# Mutating a nanobody against a bacterial RNA methyltransferase

The target was an RNA methyltransferase from Pseudomonadota, or possibly one domain of it.

Target sequence: MCVGIPLQIVTLNSPFTALCRGAQGEETIDLSLVGPQPPGTWLMTFLGAAREVIDANTAAQIQQALDAVAAALGGATDLDAHFADLINREPQLPDFLQPPA

Starting nanobody, numbered sequentially along the chain: QVQLVESGGGLVQTGDSLRLSCAASGRTSSIAVMGWFRQAPGKERELVAAIWLKNGYAYYADFAKGRFTISRDNAKNMLYLRMSSLKPEDTAVYYCAARARDDEGSDDDYMSYWGQGTQVTVSS

Here is the predicted structure of the unmutated complex.
Amino acid sequence: MCVGIPLQIVTLNSPFTALCRGAQGEETIDLSLVGPQPPGTWLMTFLGAAREVIDANTAAQIQQALDAVAAALGGATDLDAHFADLINREPQLPDFLQPPA
Amino acid sequence: QVQLVESGGGLVQTGDSLRLSCAASGRTSSIAVMGWFRQAPGKERELVAAIWLKNGYAYYADFAKGRFTISRDNAKNMLYLRMSSLKPEDTAVYYCAARARDDEGSDDDYMSYWGQGTQVTVSS
């Protein structure tokens, strides 16, 4: 299961692609699945393509969850030294980012 | 592997209407966007209209708005361009083009697959 990255349209390069901005910087995004959208529109993206238009509140919630996972994995680097003999466990995403069972 | 074959071009007079057709075959289920481009002699190829297959959204270049209509018959894998109020400046080779959702993308007007083109000539 993959979690999308929220990006906001800065400008349209063409009807097919947009320059978008998110927490990791700017990226050109393929609009083949959603079509052209006005600047300021938030997109859920995966592998350089927009999967869905989302609102700003949803984008903020997704970004907060991604930041929490990144923080846990950064801390997990230190914890890996402490748990060298333990069975690896993957961090869980917050419930609102997990797909329904 | 998608194959595109255009038809319906020809010689018409200013003010006439004409419908172009494009038959798509091969792995057509992967297509995300289809469109029409045109190229007049000595000019760059330019987008005329495009249609997004997931939601049916249609885009038109400014010169085409109000005169041209893009449409699709999903059951027959056909793309159409109805052109009305034709002008001599619409004279060009018209190409059908498609983008598959799995493609990396191309610098060649975004599209992955191209037909051979059909000539439209609009006389005064």

All structures and outcomes here are computational predictions, untested by experiment.

## Trial 1: Tyrosine 57 to tryptophan, arginine 99 to methionine

In the variant with binder tyrosine 57 mutated to tryptophan and arginine 99 to methionine, the predicted interaction was greatly weakened. Tyr57 in CDR2 had rested on target Pro36, and Arg99 in CDR3 had formed a salt bridge with target Asp30. The variant could not be placed reliably. Methionine cannot make that bridge, but the bulkier ring may also have mattered.

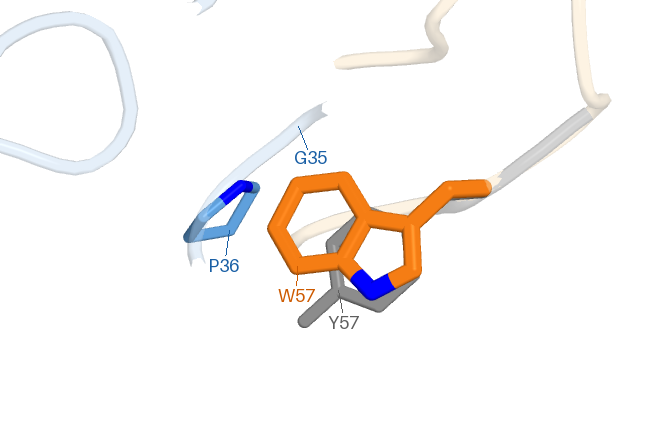
Tyrosine 57 (old, gray) to tryptophan (new, orange), overlaid on the earlier pose beside target Gly35 and Pro36 (blue). In every panel, a dashed line is a polar contact in that particular model; the text follows the consensus of the predictions, so the two can differ.

## Trial 2: Lysine 54 to arginine

Following mutation of lysine 54 to arginine, the target was predicted to be bound better than by the starting design. In CDR2, lysine had only grazed target Leu33. Arginine lay against it and hydrogen-bonded to the backbone of target Arg51, probably helped by its longer reach and extra donors. This became the best design so far.

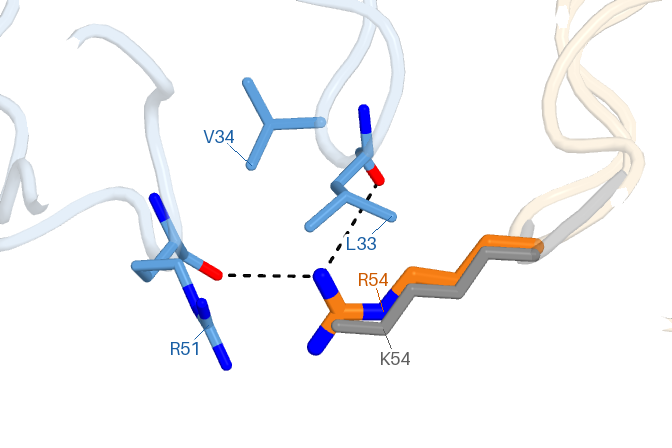
Lysine 54 to arginine, with target Leu33, Val34 and Arg51.

## Trial 3: Tyrosine 59 to serine, tyrosine 110 to lysine

The model indicated that tyrosine 59 to serine with tyrosine 110 to lysine weakened the interface. In CDR2, serine hardly reached target Pro15, which Tyr59 had covered. In CDR3, Lys110 still met target Phe16, Thr17 and Asp30, but lacked tyrosine's hydrogen bond to Asp30. Neighbouring contacts shifted too, so neither mutation could be singled out.

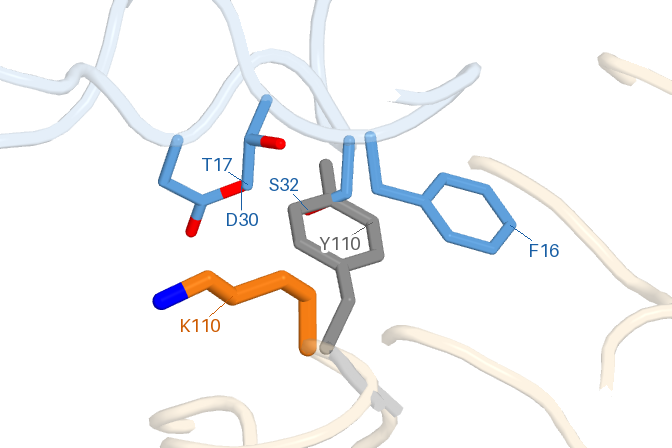
Tyrosine 110 to lysine, with the old binder overlaid on the new pose near target Phe16, Thr17, Asp30 and Ser32.

## Trial 4: Tyrosine 110 to asparagine

After mutation of tyrosine 110 to asparagine, predicted affinity was much lower. The short amide merely brushed target Asp30 and Ser32, giving up both the packing against Phe16 and Thr17 and the hydrogen bond. This design apparently needed a longer side chain there.

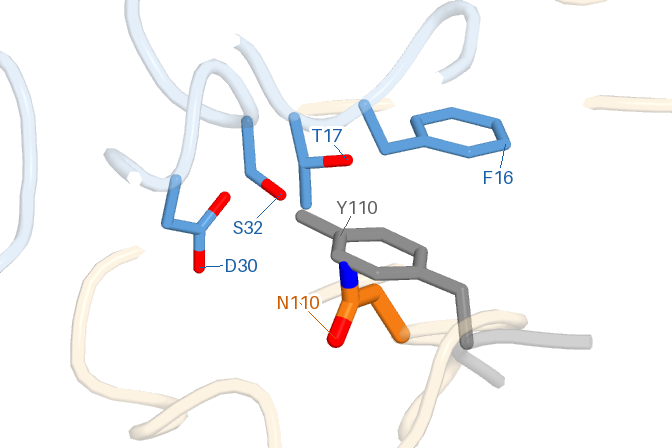
Tyrosine 110 to asparagine, with target Phe16, Thr17, Asp30 and Ser32.

## Trial 5: Asparagine 55 to isoleucine, alanine 58 to arginine

With asparagine 55 mutated to isoleucine and alanine 58 to arginine, both in CDR2, the modelled interaction was strengthened. Asn55 had hydrogen-bonded to the backbone of target Val34, whereas Ile55 made a hydrophobic contact with that valine. Binder Arg54 lost its bond to target Arg51. Position 58 made no lasting contact either way, which suggested isoleucine as the cause without proving it. Both mutations were carried forward.

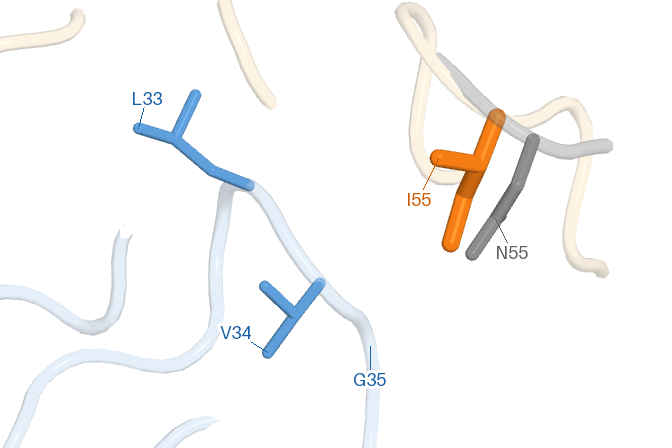
Asparagine 55 to isoleucine, with target Leu33, Val34 and Gly35.

## Trial 6: Arginine 54 to lysine, tyrosine 110 to glycine

Following arginine 54 to lysine and tyrosine 110 to glycine, binding was expected to be far worse than for the best design so far. No dependable pose emerged. Arg54 had been bonded to the backbone of target Leu33, and Tyr110 had engaged target Phe16, Thr17 and Asp30. Trials 2 and 4 suggested that both changes could be costly.

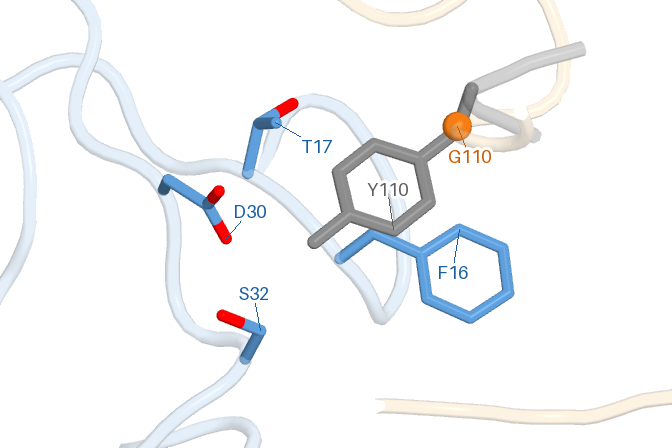
Tyrosine 110 to glycine, overlaid on the earlier pose near target Phe16, Thr17, Asp30 and Ser32.

## Trial 7: Tryptophan 52 to phenylalanine, serine 106 to tyrosine

In the model, tryptophan 52 to phenylalanine with serine 106 to tyrosine strengthened the interface. In CDR2, Phe52 kept tryptophan's packing against target Pro15, Phe16, Ser32, Gly35 and Pro36, though not its hydrogen bond to the Leu31 backbone. In CDR3, Tyr106 bonded through its own backbone to target Asp30, where serine had made no stable contact.

Binder Arg54 regained its bond to target Arg51 and formed a salt bridge with Glu52. Binder Arg99 reached target Phe16, while binder Tyr110 lost its hydrogen bond and much of its packing. The gain could not be assigned to either mutation, and the pair entered the best design so far.

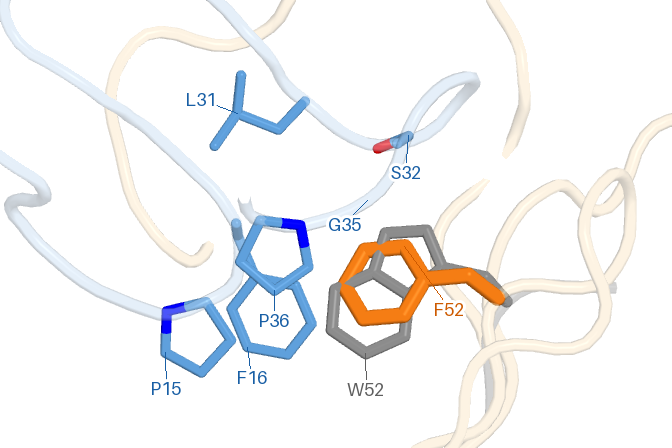
Tryptophan 52 to phenylalanine, with target Pro15, Phe16, Leu31, Ser32, Gly35 and Pro36.

## Trial 8: Phenylalanine 52 to leucine

After phenylalanine 52 was mutated to leucine, computed affinity fell sharply. Leucine kept target Phe16 and Ser32 but missed Pro15, Gly35 and Pro36, and CDR3 contacts rearranged. Prolines pack well against aromatic faces, and a smaller, branched side chain probably could not span this patch.

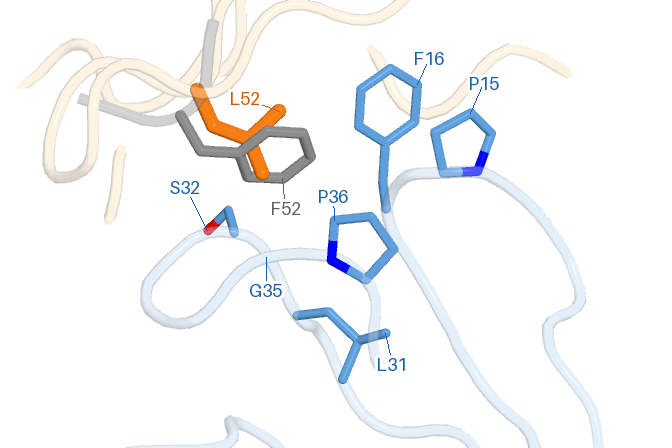
Phenylalanine 52 to leucine, with target Pro15, Phe16, Ser32, Gly35 and Pro36.

## Trial 9: Alanine 32 to threonine

In the alanine 32 to threonine variant, the predicted interaction was weakened. This CDR1 position had skimmed target Ser32 and Leu33, and now skimmed only Ser32. Elsewhere, binder Arg54 lost its salt bridge, Arg101 left target Leu33, and Gly105 lost a backbone bond to target Leu47. The branched side chain may have nudged the neighbouring loops.

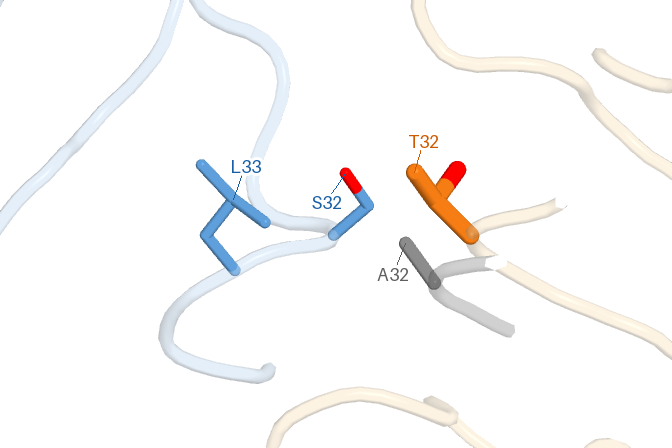
Alanine 32 to threonine, with target Ser32 and Leu33.

## Trial 10: Phenylalanine 52 to tryptophan, arginine 101 to proline

Following phenylalanine 52 to tryptophan and arginine 101 to proline, the target was predicted to be bound far less well. Trp52 kept the packing and recovered its bond to target Leu31. In CDR3, Pro101 met target Ser32 and Leu33 and removed a positive charge near target Arg51. However, binder Arg54 lost its Leu33 bond and salt bridge, and Ile55 left target Val34. Since tryptophan had served earlier, proline's backbone restraint was a plausible but unproven cause.

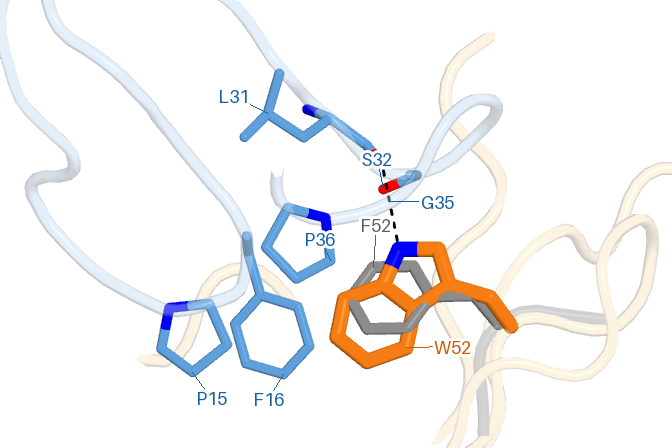
Phenylalanine 52 to tryptophan, with target Pro15, Phe16, Leu31, Ser32, Gly35 and Pro36.

## Trial 11: Phenylalanine 52 to leucine, glycine 105 to lysine

According to the model, phenylalanine 52 to leucine with glycine 105 to lysine greatly weakened the interface. Leucine again missed target Pro15, Gly35 and Pro36, while Lys105 in CDR3 lost glycine's backbone bond to target Leu47. Leucine alone had already caused a large drop, so lysine's share was unclear.

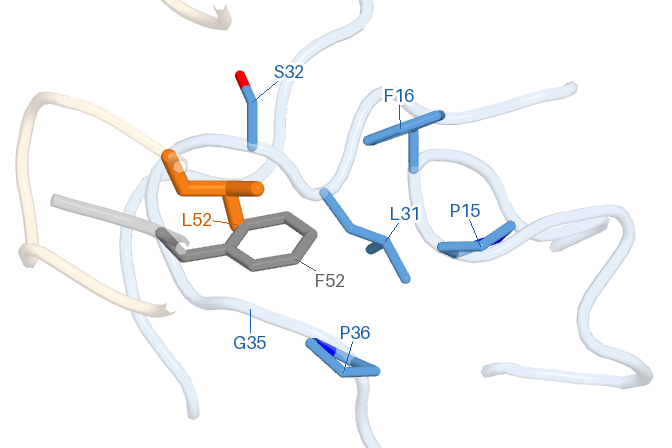
Phenylalanine 52 to leucine, with target Pro15, Phe16, Ser32, Gly35 and Pro36.

## Trial 12: Phenylalanine 52 to tyrosine

After phenylalanine 52 to tyrosine, predicted affinity was much lower. Tyrosine exchanged packing on target Pro15 for a hydrogen bond to its backbone and kept the other contacts. That small difference hardly explained the drop, though burying a hydroxyl at the ring's tip may have been costly.

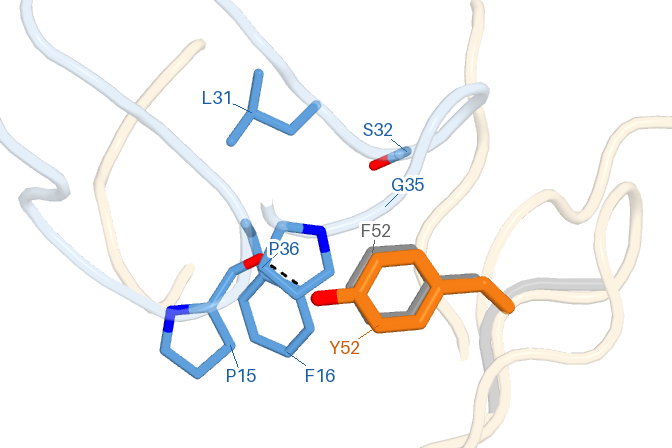
Phenylalanine 52 to tyrosine, with target Pro15, Phe16, Ser32, Gly35 and Pro36.

## Trial 13: Arginine 54 to leucine, methionine 111 to tryptophan

With arginine 54 mutated to leucine and methionine 111 to tryptophan, the computed interaction was weakened. Leu54 only grazed target Leu33, forfeiting the bonds to the Leu33 and Arg51 backbones and the bridge to Glu52. Trp111 in CDR3 lay against target Phe16 as methionine had. Losing arginine was the likelier cause, although other CDR3 contacts also changed.

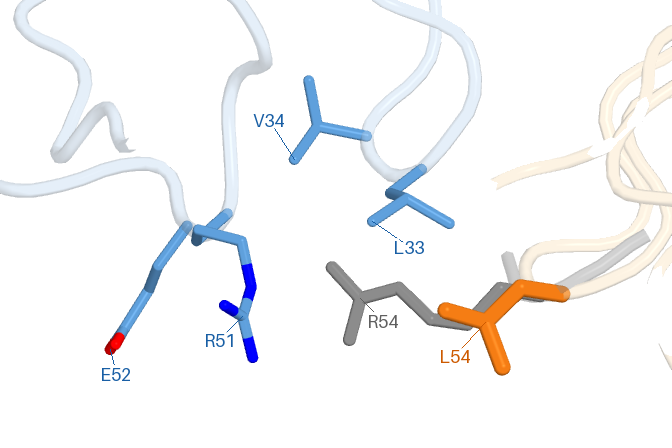
Arginine 54 to leucine, with target Leu33, Val34, Arg51 and Glu52.

## Trial 14: Tyrosine 59 to histidine

Following tyrosine 59 to histidine, binding was expected to be worse than for the best design so far. Both rings sat on target Pro15, so the contacts offered no explanation. The smaller, more polar imidazole may have been a poorer partner for proline.

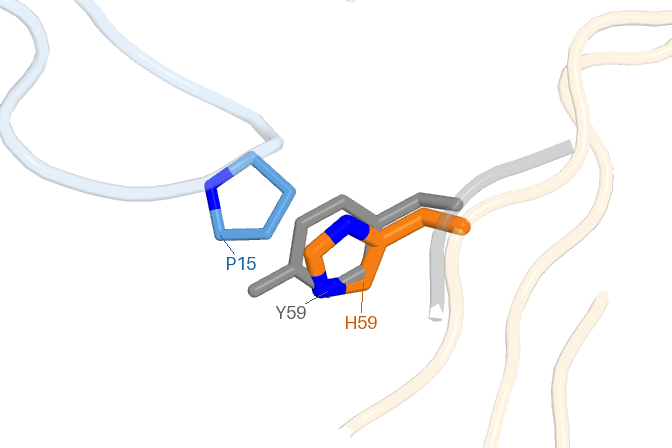
Tyrosine 59 to histidine, with target Pro15.

## Trial 15: Tyrosine 57 to phenylalanine, aspartate 108 to threonine

The model suggested that tyrosine 57 to phenylalanine with aspartate 108 to threonine weakened the interface. Position 57 still rested on target Pro36, and position 108 in CDR3 still just brushed target Thr17. Binder Gly105 and Tyr106 lost their backbone bonds to target Leu47 and Asp30, which new contacts nearby apparently did not offset.

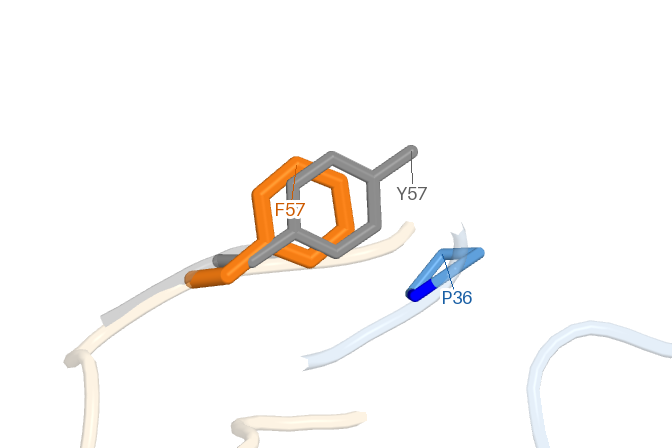
Tyrosine 57 to phenylalanine, with target Pro36.

## Trial 16: Tyrosine 59 to phenylalanine, glycine 105 to serine

After tyrosine 59 to phenylalanine and glycine 105 to serine, modelled affinity was lower. Phe59 stayed on target Pro15, but Ser105 lost the backbone bond to target Leu47. Binder Tyr106 also lost its bond to target Asp30, Asp107 its contact with Thr28, and Asp109 its bond to Ser14. Glycine's flexibility may have helped seat this loop, though it was never mutated alone.

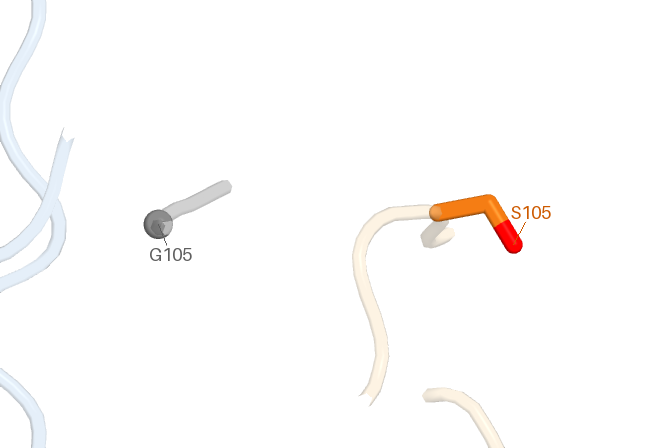
Glycine 105 to serine, with the old binder overlaid on the new pose and no target residue near enough to draw.

## What the predictions favor for this target

The best design overall came from trial 7 and carried Phe52, Arg54, Ile55, Arg58 and Tyr106. Its interface was modelled with confidence, and it was predicted to bind far better than the starting nanobody.

Final sequence: QVQLVESGGGLVQTGDSLRLSCAASGRTSSIAVMGWFRQAPGKERELVAAIFLRIGYRYYADFAKGRFTISRDNAKNMLYLRMSSLKPEDTAVYYCAARARDDEGYDDDYMSYWGQGTQVTVSS

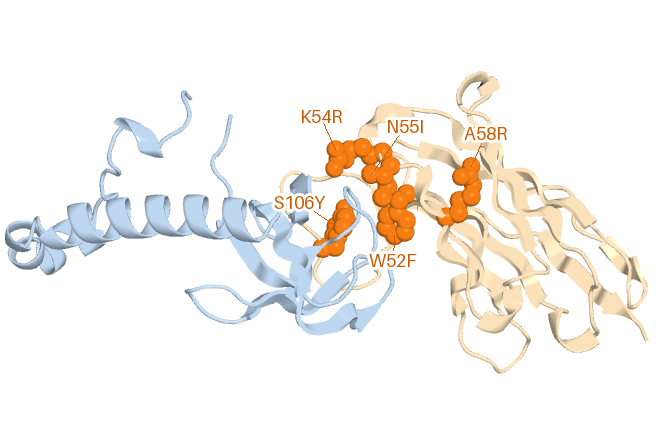
The final complex, with the target pale blue, the binder pale orange and side chains differing from the start as orange spheres.

The predictions favored nonpolar cover for target Pro15, Phe16 and Pro36. Binder Phe52 spanned all three, with Tyr59 on Pro15, Tyr57 on Pro36, and Val33, framework Leu47, Ala50 and Met111 around Phe16. Beside this patch, binder Ile55 covered target Val34.

Around that core, the models favored arginine at binder position 54, reaching the target's backbone and Glu52, and retained Arg99 opposite target Asp30. In CDR3, Gly105 and Tyr106 supplied backbone hydrogen bonds.

The clearest things to avoid in the binder were leucine or tyrosine at 52, lysine at 54, threonine at 32 and histidine at 59. Asparagine at 110 was also costly, at least while Tyr110 was fully engaged. Replacing Tyr57, Arg99, Arg101 or Gly105 was disfavored too, but only ever alongside another mutation.